# Mutations in a minibinder against STT3A

A bulky tryptophan marks one side of the binding site on STT3A, the catalytic subunit of an oligosaccharyltransferase. All structures and binding effects described here are computational predictions, not measurements.

Target sequence: TSCCIIASLIGKAMSSTEEKAYEIMRNLGVDYVLVIFGGMIGYSGDDINKFLWMVRIAEGEHPNDIKESRYFTPQGEFRVDSAGSPVLLNCLMYKMCYYRFGEVQHSYNTPGGYDRTRNVEIGNKNVKFTHLEEAYTTEHWLVRIYKVKDLVNRVRSSNSLRHVFTKKRLSSRKSYGSKKRGNIRNKLTVIKGKRPNKKKGKKSNKS

Starting binder, 78 residues: MSERIRELIDRLSEESDEERAEEIIEELNRLSGAGQEVIFLVGRRLLMLTPGGFVEEEIPDLDPRSFRRALARLFARA

Here is the predicted structure of the unmutated complex.
Amino acid sequence: TSCCIIASLIGKAMSSTEEKAYEIMRNLGVDYVLVIFGGMIGYSGDDINKFLWMVRIAEGEHPNDIKESRYFTPQGEFRVDSAGSPVLLNCLMYKMCYYRFGEVQHSYNTPGGYDRTRNVEIGNKNVKFTHLEEAYTTEHWLVRIYKVKDLVNRVRSSNSLRHVFTKKRLSSRKSYGSKKRGNIRNKLTVIKGKRPNKKKGKKSNKS
Amino acid sequence: MSERIRELIDRLSEESDEERAEEIIEELNRLSGAGQEVIFLVGRRLLMLTPGGFVEEEIPDLDPRSFRRALARLFARA
Repeated sequence: TSCCIIASLIGKAMSSTEEKAYEIMRNLGVDYVLVIFGGMIGYSGDDINKFLWMVRIAEGEHPNDIKESRYFTPQGEFRVDSAGSPVLLNCLMYKMCYYRFGEVQHSYNTPGGYDRTRNVEIGNKNVKFTHLEEAYTTEHWLVRIYKVKDLVNRVRSSNSLRHVFTKKRLSSRKSYGSKKRGNIRNKLTVIKGKRPNKKKGKKSNKS
Repeated sequence: MSERIRELIDRLSEESDEERAEEIIEELNRLSGAGQEVIFLVGRRLLMLTPGGFVEEEIPDLDPRSFRRALARLFARA
């Protein structure tokens, strides 16, 4: 169904490099992406702890593009530190969670980028964005919001997927809850068009 | 919808203090269980990936109060 297709594309975007994710998100008409990040305060219910589930959904529909094993070390470990898989350390989910986190020191005698949820120093402290930009991060970094840039002069091969998926976009809007960083804006393009473990047994509090 | 979740949705909608808003979001996220994932905004629609696919909520007006209520309802549906 279209529901399964959309879900797999979302998972694929989060599992992919920024450039590939950008193409997916633009074709789906995505304006902003929000992630829950617990590494600043030690909260374990964050999105990177749930990431392998997204990888599996993506792999289910895109098995030639996404392989869950690529996100693990050869020893079978899911690691966010310097020993972690290069695929993991450079995917969109990782970048959104850890952007600027290498600059965070919990005290002046500690290395920057210490993740209090995973209890390690992160492995990629030089996250850069070219296709997305940080729109808002809450005071304790629990909520991080990124804008999908409107890169003008970009040629698209088709708008049919966006047309099926979304209606005409709304005009620009201020960022919700993001008073310090300015507005979350709906994206307008020149052409309207309008976005999976081992951890499958993760604990759930829902009844 | 449980009484607690309803209370948290209303509180988040009206909360002006960012630290308290973060605390409410954390609790909603924890109460929703293990299923919610990253959230996309597509026009006036918030989309959240869950194990069964995705769920969505419309934001009737693009203002912080409506956004926060829609966000809270997304977490409640997971």

That tryptophan, target W53, belongs to a helical surface that includes A7, I10 and M54. The site also takes in a strand spanning target D31 to I36 and a loop from T138 to L142. Each trial mutates the parent, the best binder so far, and is compared with it.

## Trial 1: L49V

L49V gives a predicted gain. On the binder's second strand, leucine contacts target A7, I10 and I57; valine keeps the first two and exchanges I57 for W53 as the binder shifts. Both side chains suit this nonpolar patch, and the contacts do not clearly explain the advantage. L49V is carried forward.

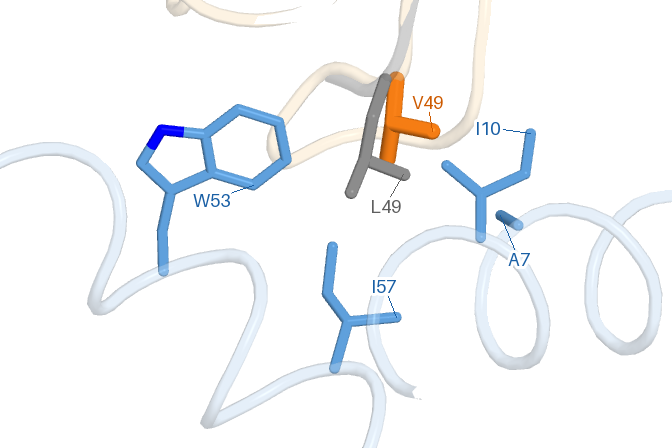
L49V near target A7, I10, W53 and I57, with the old binder overlaid on the new pose; in close-ups, old side chains are gray, new ones orange and target residues blue. The close-ups each come from a single predicted structure, whose polar contacts are dashed; the discussion ignores those that don't recur across predictions.

## Trial 2: I39Y

I39Y produces a large predicted loss. Binder I39, on the first strand, rests against target L34 and pairs with it through backbone hydrogen bonding. The tyrosine variant cannot be placed reliably, perhaps because its ring is too bulky for this junction.

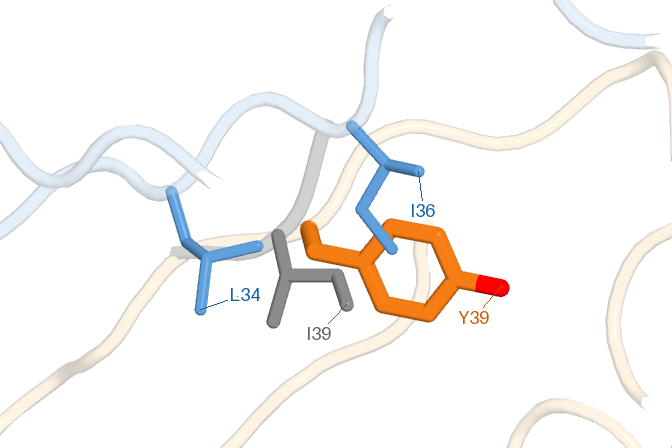
I39Y overlaid on the parent's pose, near target L34 and I36.

## Trial 3: E18D and N29L

Together, E18D and N29L are predicted to be beneficial. Both lie on the binder's second helix. Aspartate keeps glutamate's hydrogen bonds to target Y136 and the E139 backbone, without the close approach of like charges at E139. Where asparagine only grazes the target, leucine settles against target I36 and Y43.

Reduced repulsion and added nonpolar contact are both plausible causes, but neither mutation is tested alone. The binder repositions, and both enter the parent.

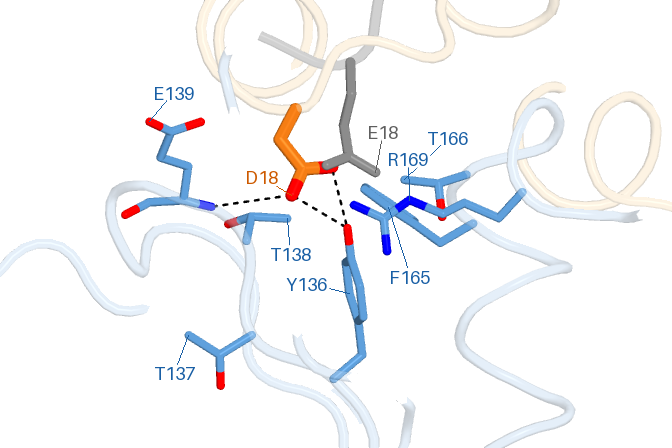
E18D near target Y136, T138 and E139.

## Trial 4: E22D and F67L

The E22D and F67L pair scores far below the parent. Binder E22, on the second helix, hydrogen-bonds to target T138, H140 and the backbone from H140 to L142. The variant binds in a different arrangement, with aspartate bonding to target Y136 and the E139 backbone, close to that residue's negative charge. On the third helix, F67 has no consistent contact, whereas leucine meets target Y136 and I145.

Aspartate may be too short to sustain the loop network, although F67L could also contribute.

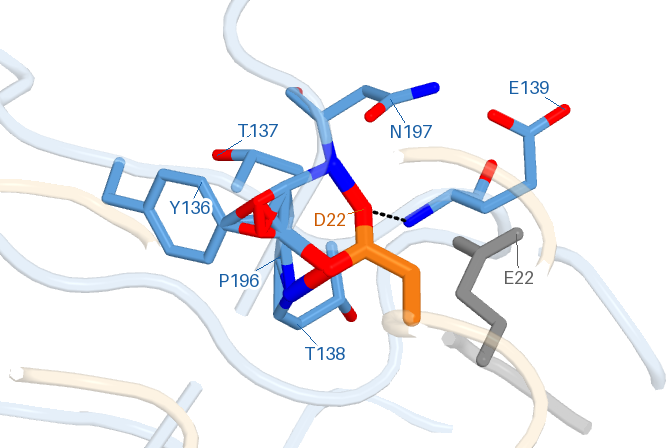
E22D near target Y136, T138 and E139, with the old binder overlaid on the new pose.

## Trial 5: I39T

I39T is predicted to destabilize the complex severely. No dependable binding mode emerges to replace isoleucine's pairing with target L34. Threonine is also branched, but smaller and polar, which suggests that branching alone is insufficient here.

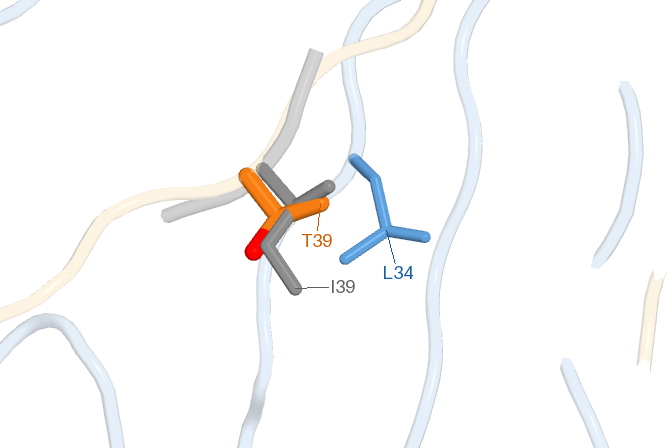
I39T beside target L34.

## Trial 6: S16Q and Q36D

Combining S16Q with Q36D is expected to hurt greatly. Both are binder loop positions: S16 makes no lasting contact, while Q36 hydrogen-bonds to the target D47 backbone and lies against K50 and M54. The variant's placement is uncertain. An aspartate near D47 could be repelled, but its effect cannot be separated from that of S16Q.

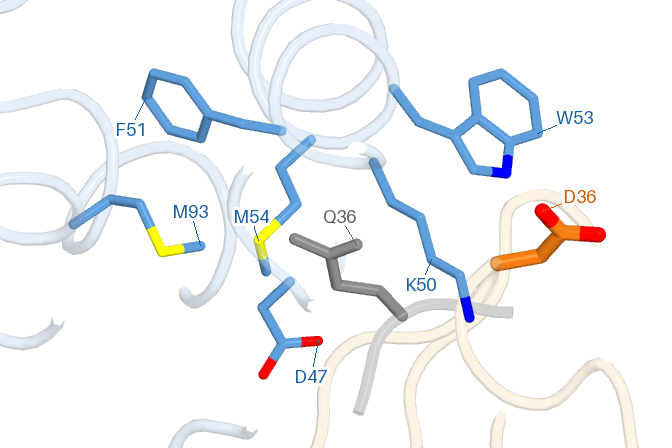
Q36D overlaid on the parent's pose, near target D47, K50 and M54.

## Trial 7: E37N

E37N is predicted to be neutral. In a binder loop, E37 touches target I36 and forms a salt bridge with K50, but also sits near the like-charged D47. Asparagine only brushes the target, so losing attraction and repulsion together may roughly balance out. The parent keeps E37.

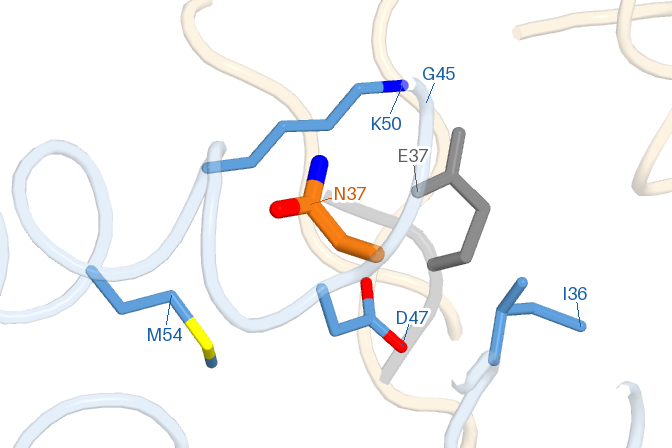
E37N near target I36, D47 and K50.

## Trial 8: P64L

P64L scores above the parent. Proline, on the binder's third helix, has no persistent target contact, whereas leucine reaches target V164. The added nonpolar contact may account for the gain, although the binder also moves and its second helix exchanges several contacts. P64L is retained.

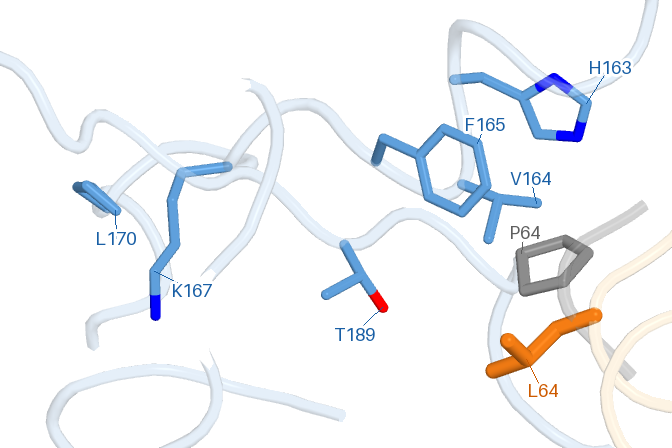
P64L near target H163, V164 and F165.

## Trial 9: Q36L

Q36L is predicted to be strongly deleterious. In this parent, glutamine hydrogen-bonds to target D47 and contacts K50. Leucine instead lies among target F37, I48, F51 and M93, with a backbone hydrogen bond to D46. The binder shifts, separating its V49 from target A7 and its L71 from target L34, so the new hydrophobic contacts may come at the expense of the wider fit.

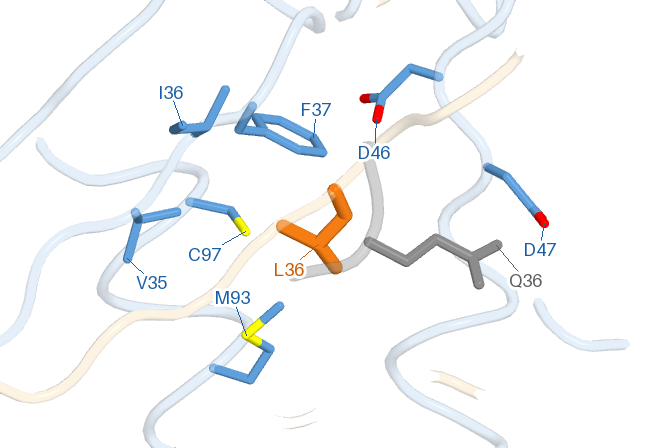
Q36L near target F37, D46, D47 and M93, with the old binder overlaid on the new pose.

## Trial 10: Q36L and I39V

Q36L with I39V yields a predicted loss. Leucine again trades target D47 and K50 for nonpolar neighbors, here F37, F51 and M93, while valine preserves isoleucine's side-chain and backbone contacts with target L34. The loss is milder than for Q36L alone, suggesting that valine is tolerated in this background.

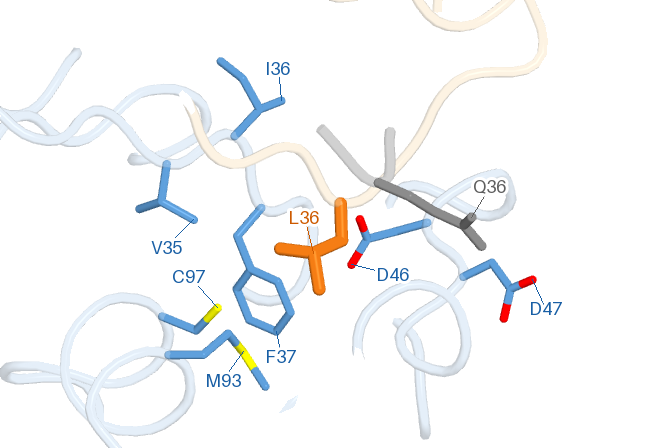
Q36L in the double mutant, near target F37, D46, D47 and M93.

## Trial 11: L41Q

L41Q is expected to hurt. On the binder's first strand, both residues pair with the backbone of target D31 and Y32 and lie against Y32 and L161. Glutamine adds a hydrogen bond to the target N159 backbone, but the binder moves and loses bonds to target Y43 and D47. A polar amide probably suits these aromatic and aliphatic neighbors less well.

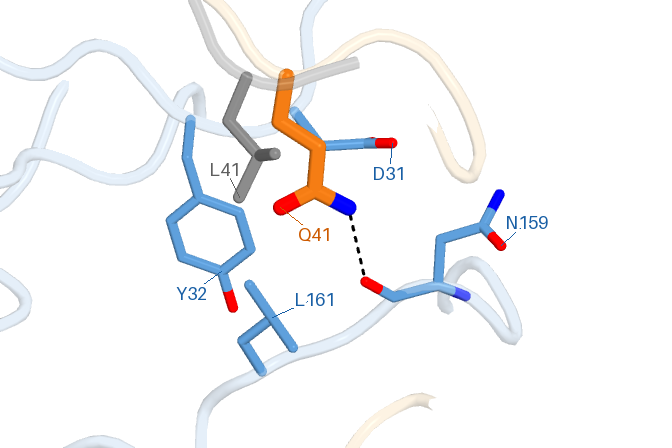
L41Q near target D31, Y32, N159 and L161.

## Trial 12: I39M

With I39M, the binder scores below the parent. Methionine keeps both kinds of contact with target L34, but a shift costs binder A34 its hydrogen bond to target Y43 and binder F40 its contact with target M14. A flexible, unbranched chain may hold the strand in place less well.

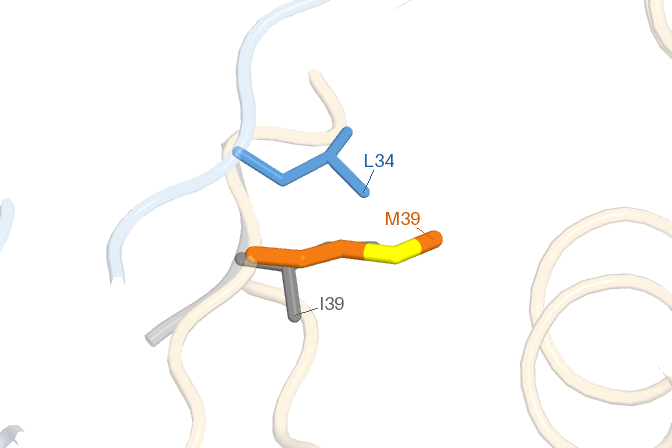
I39M beside target L34.

## Trial 13: L41Q and R44K

L41Q plus R44K is predicted to destabilize the complex. Glutamine preserves the strand pairing but loses leucine's contact with target L161, and hydrogen bonds to target Y43 and D47 again disappear. Neither arginine nor lysine at binder loop position 44 engages the target consistently. L41Q alone is also deleterious, making it the likelier cause.

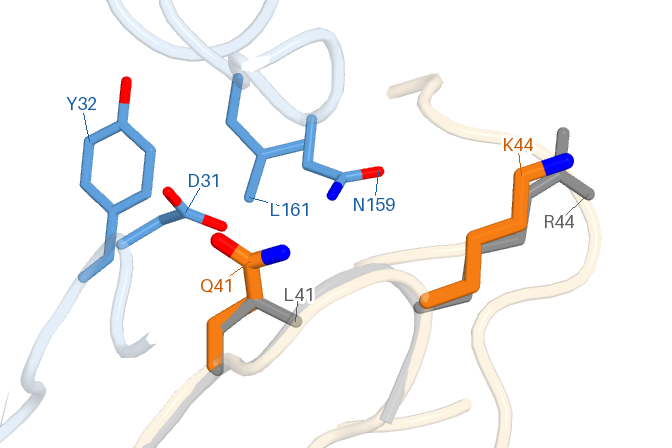
L41Q and R44K, with target D31, Y32, N159 and L161.

## Trial 14: V49L

Reverting with V49L brings no appreciable predicted change. Leucine keeps valine's contacts with target A7, I10 and M54 and adds W53 and I57. Valine's earlier advantage thus appears to depend on the rest of the binder. The parent keeps V49.

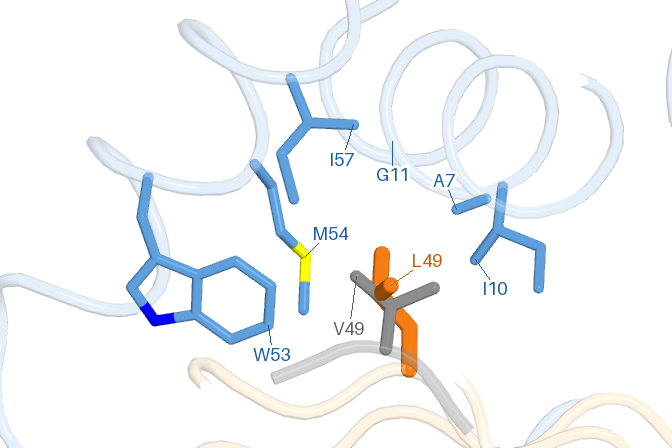
V49L near target A7, I10, W53, M54 and I57.

## Trial 15: L62V

L62V scores level with the parent. Leucine, in a binder loop, touches target S160, and the shorter valine loses this contact, which apparently contributes little. L62 stays.

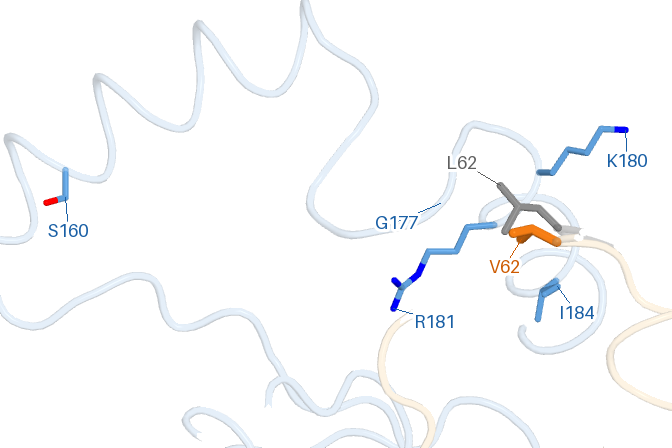
L62V near target S160.

## The resulting design

The best design comes from trial 8 and carries E18D, N29L, L49V and P64L. It shows a large predicted gain over the start, with a confidently modelled interface.

Final binder: MSERIRELIDRLSEESDDERAEEIIEELLRLSGAGQEVIFLVGRRLLMVTPGGFVEEEIPDLDLRSFRRALARLFARA

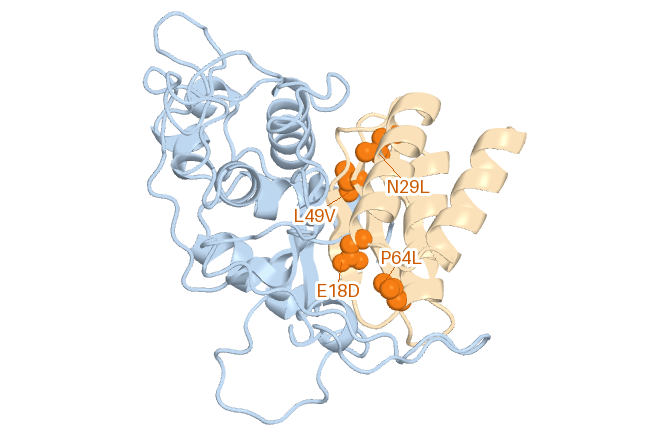
The final complex, with the target in pale blue, the binder in pale orange and side chains that differ from the start as orange spheres.

## What the target favors

The predictions favor a hydrophobic binder strand paired with target D31, Y32 and L34. Binder position 39 suits a compact, branched, nonpolar residue such as isoleucine, rather than tyrosine, threonine or methionine, and position 41 prefers leucine to glutamine. Binder V38 and F40, never mutated, cover target I10 and M14. Nearby, position 49 accepts valine or leucine.

Leucines at binder positions 29 and 64 add nonpolar contact with target I36 and Y43, and with V164, respectively. Polar residues are favored elsewhere: binder D18 at target Y136, binder E22 at the T138 to L142 loop, and binder Q36 beside target D47. The evidence for positions 18, 22 and 29 comes only from paired mutations.

Binder positions 37 and 62 tolerate the substitutions tried. The predictions argue against leucine at 36, probably against aspartate there too, and against adding a local contact at the cost of the surrounding fit.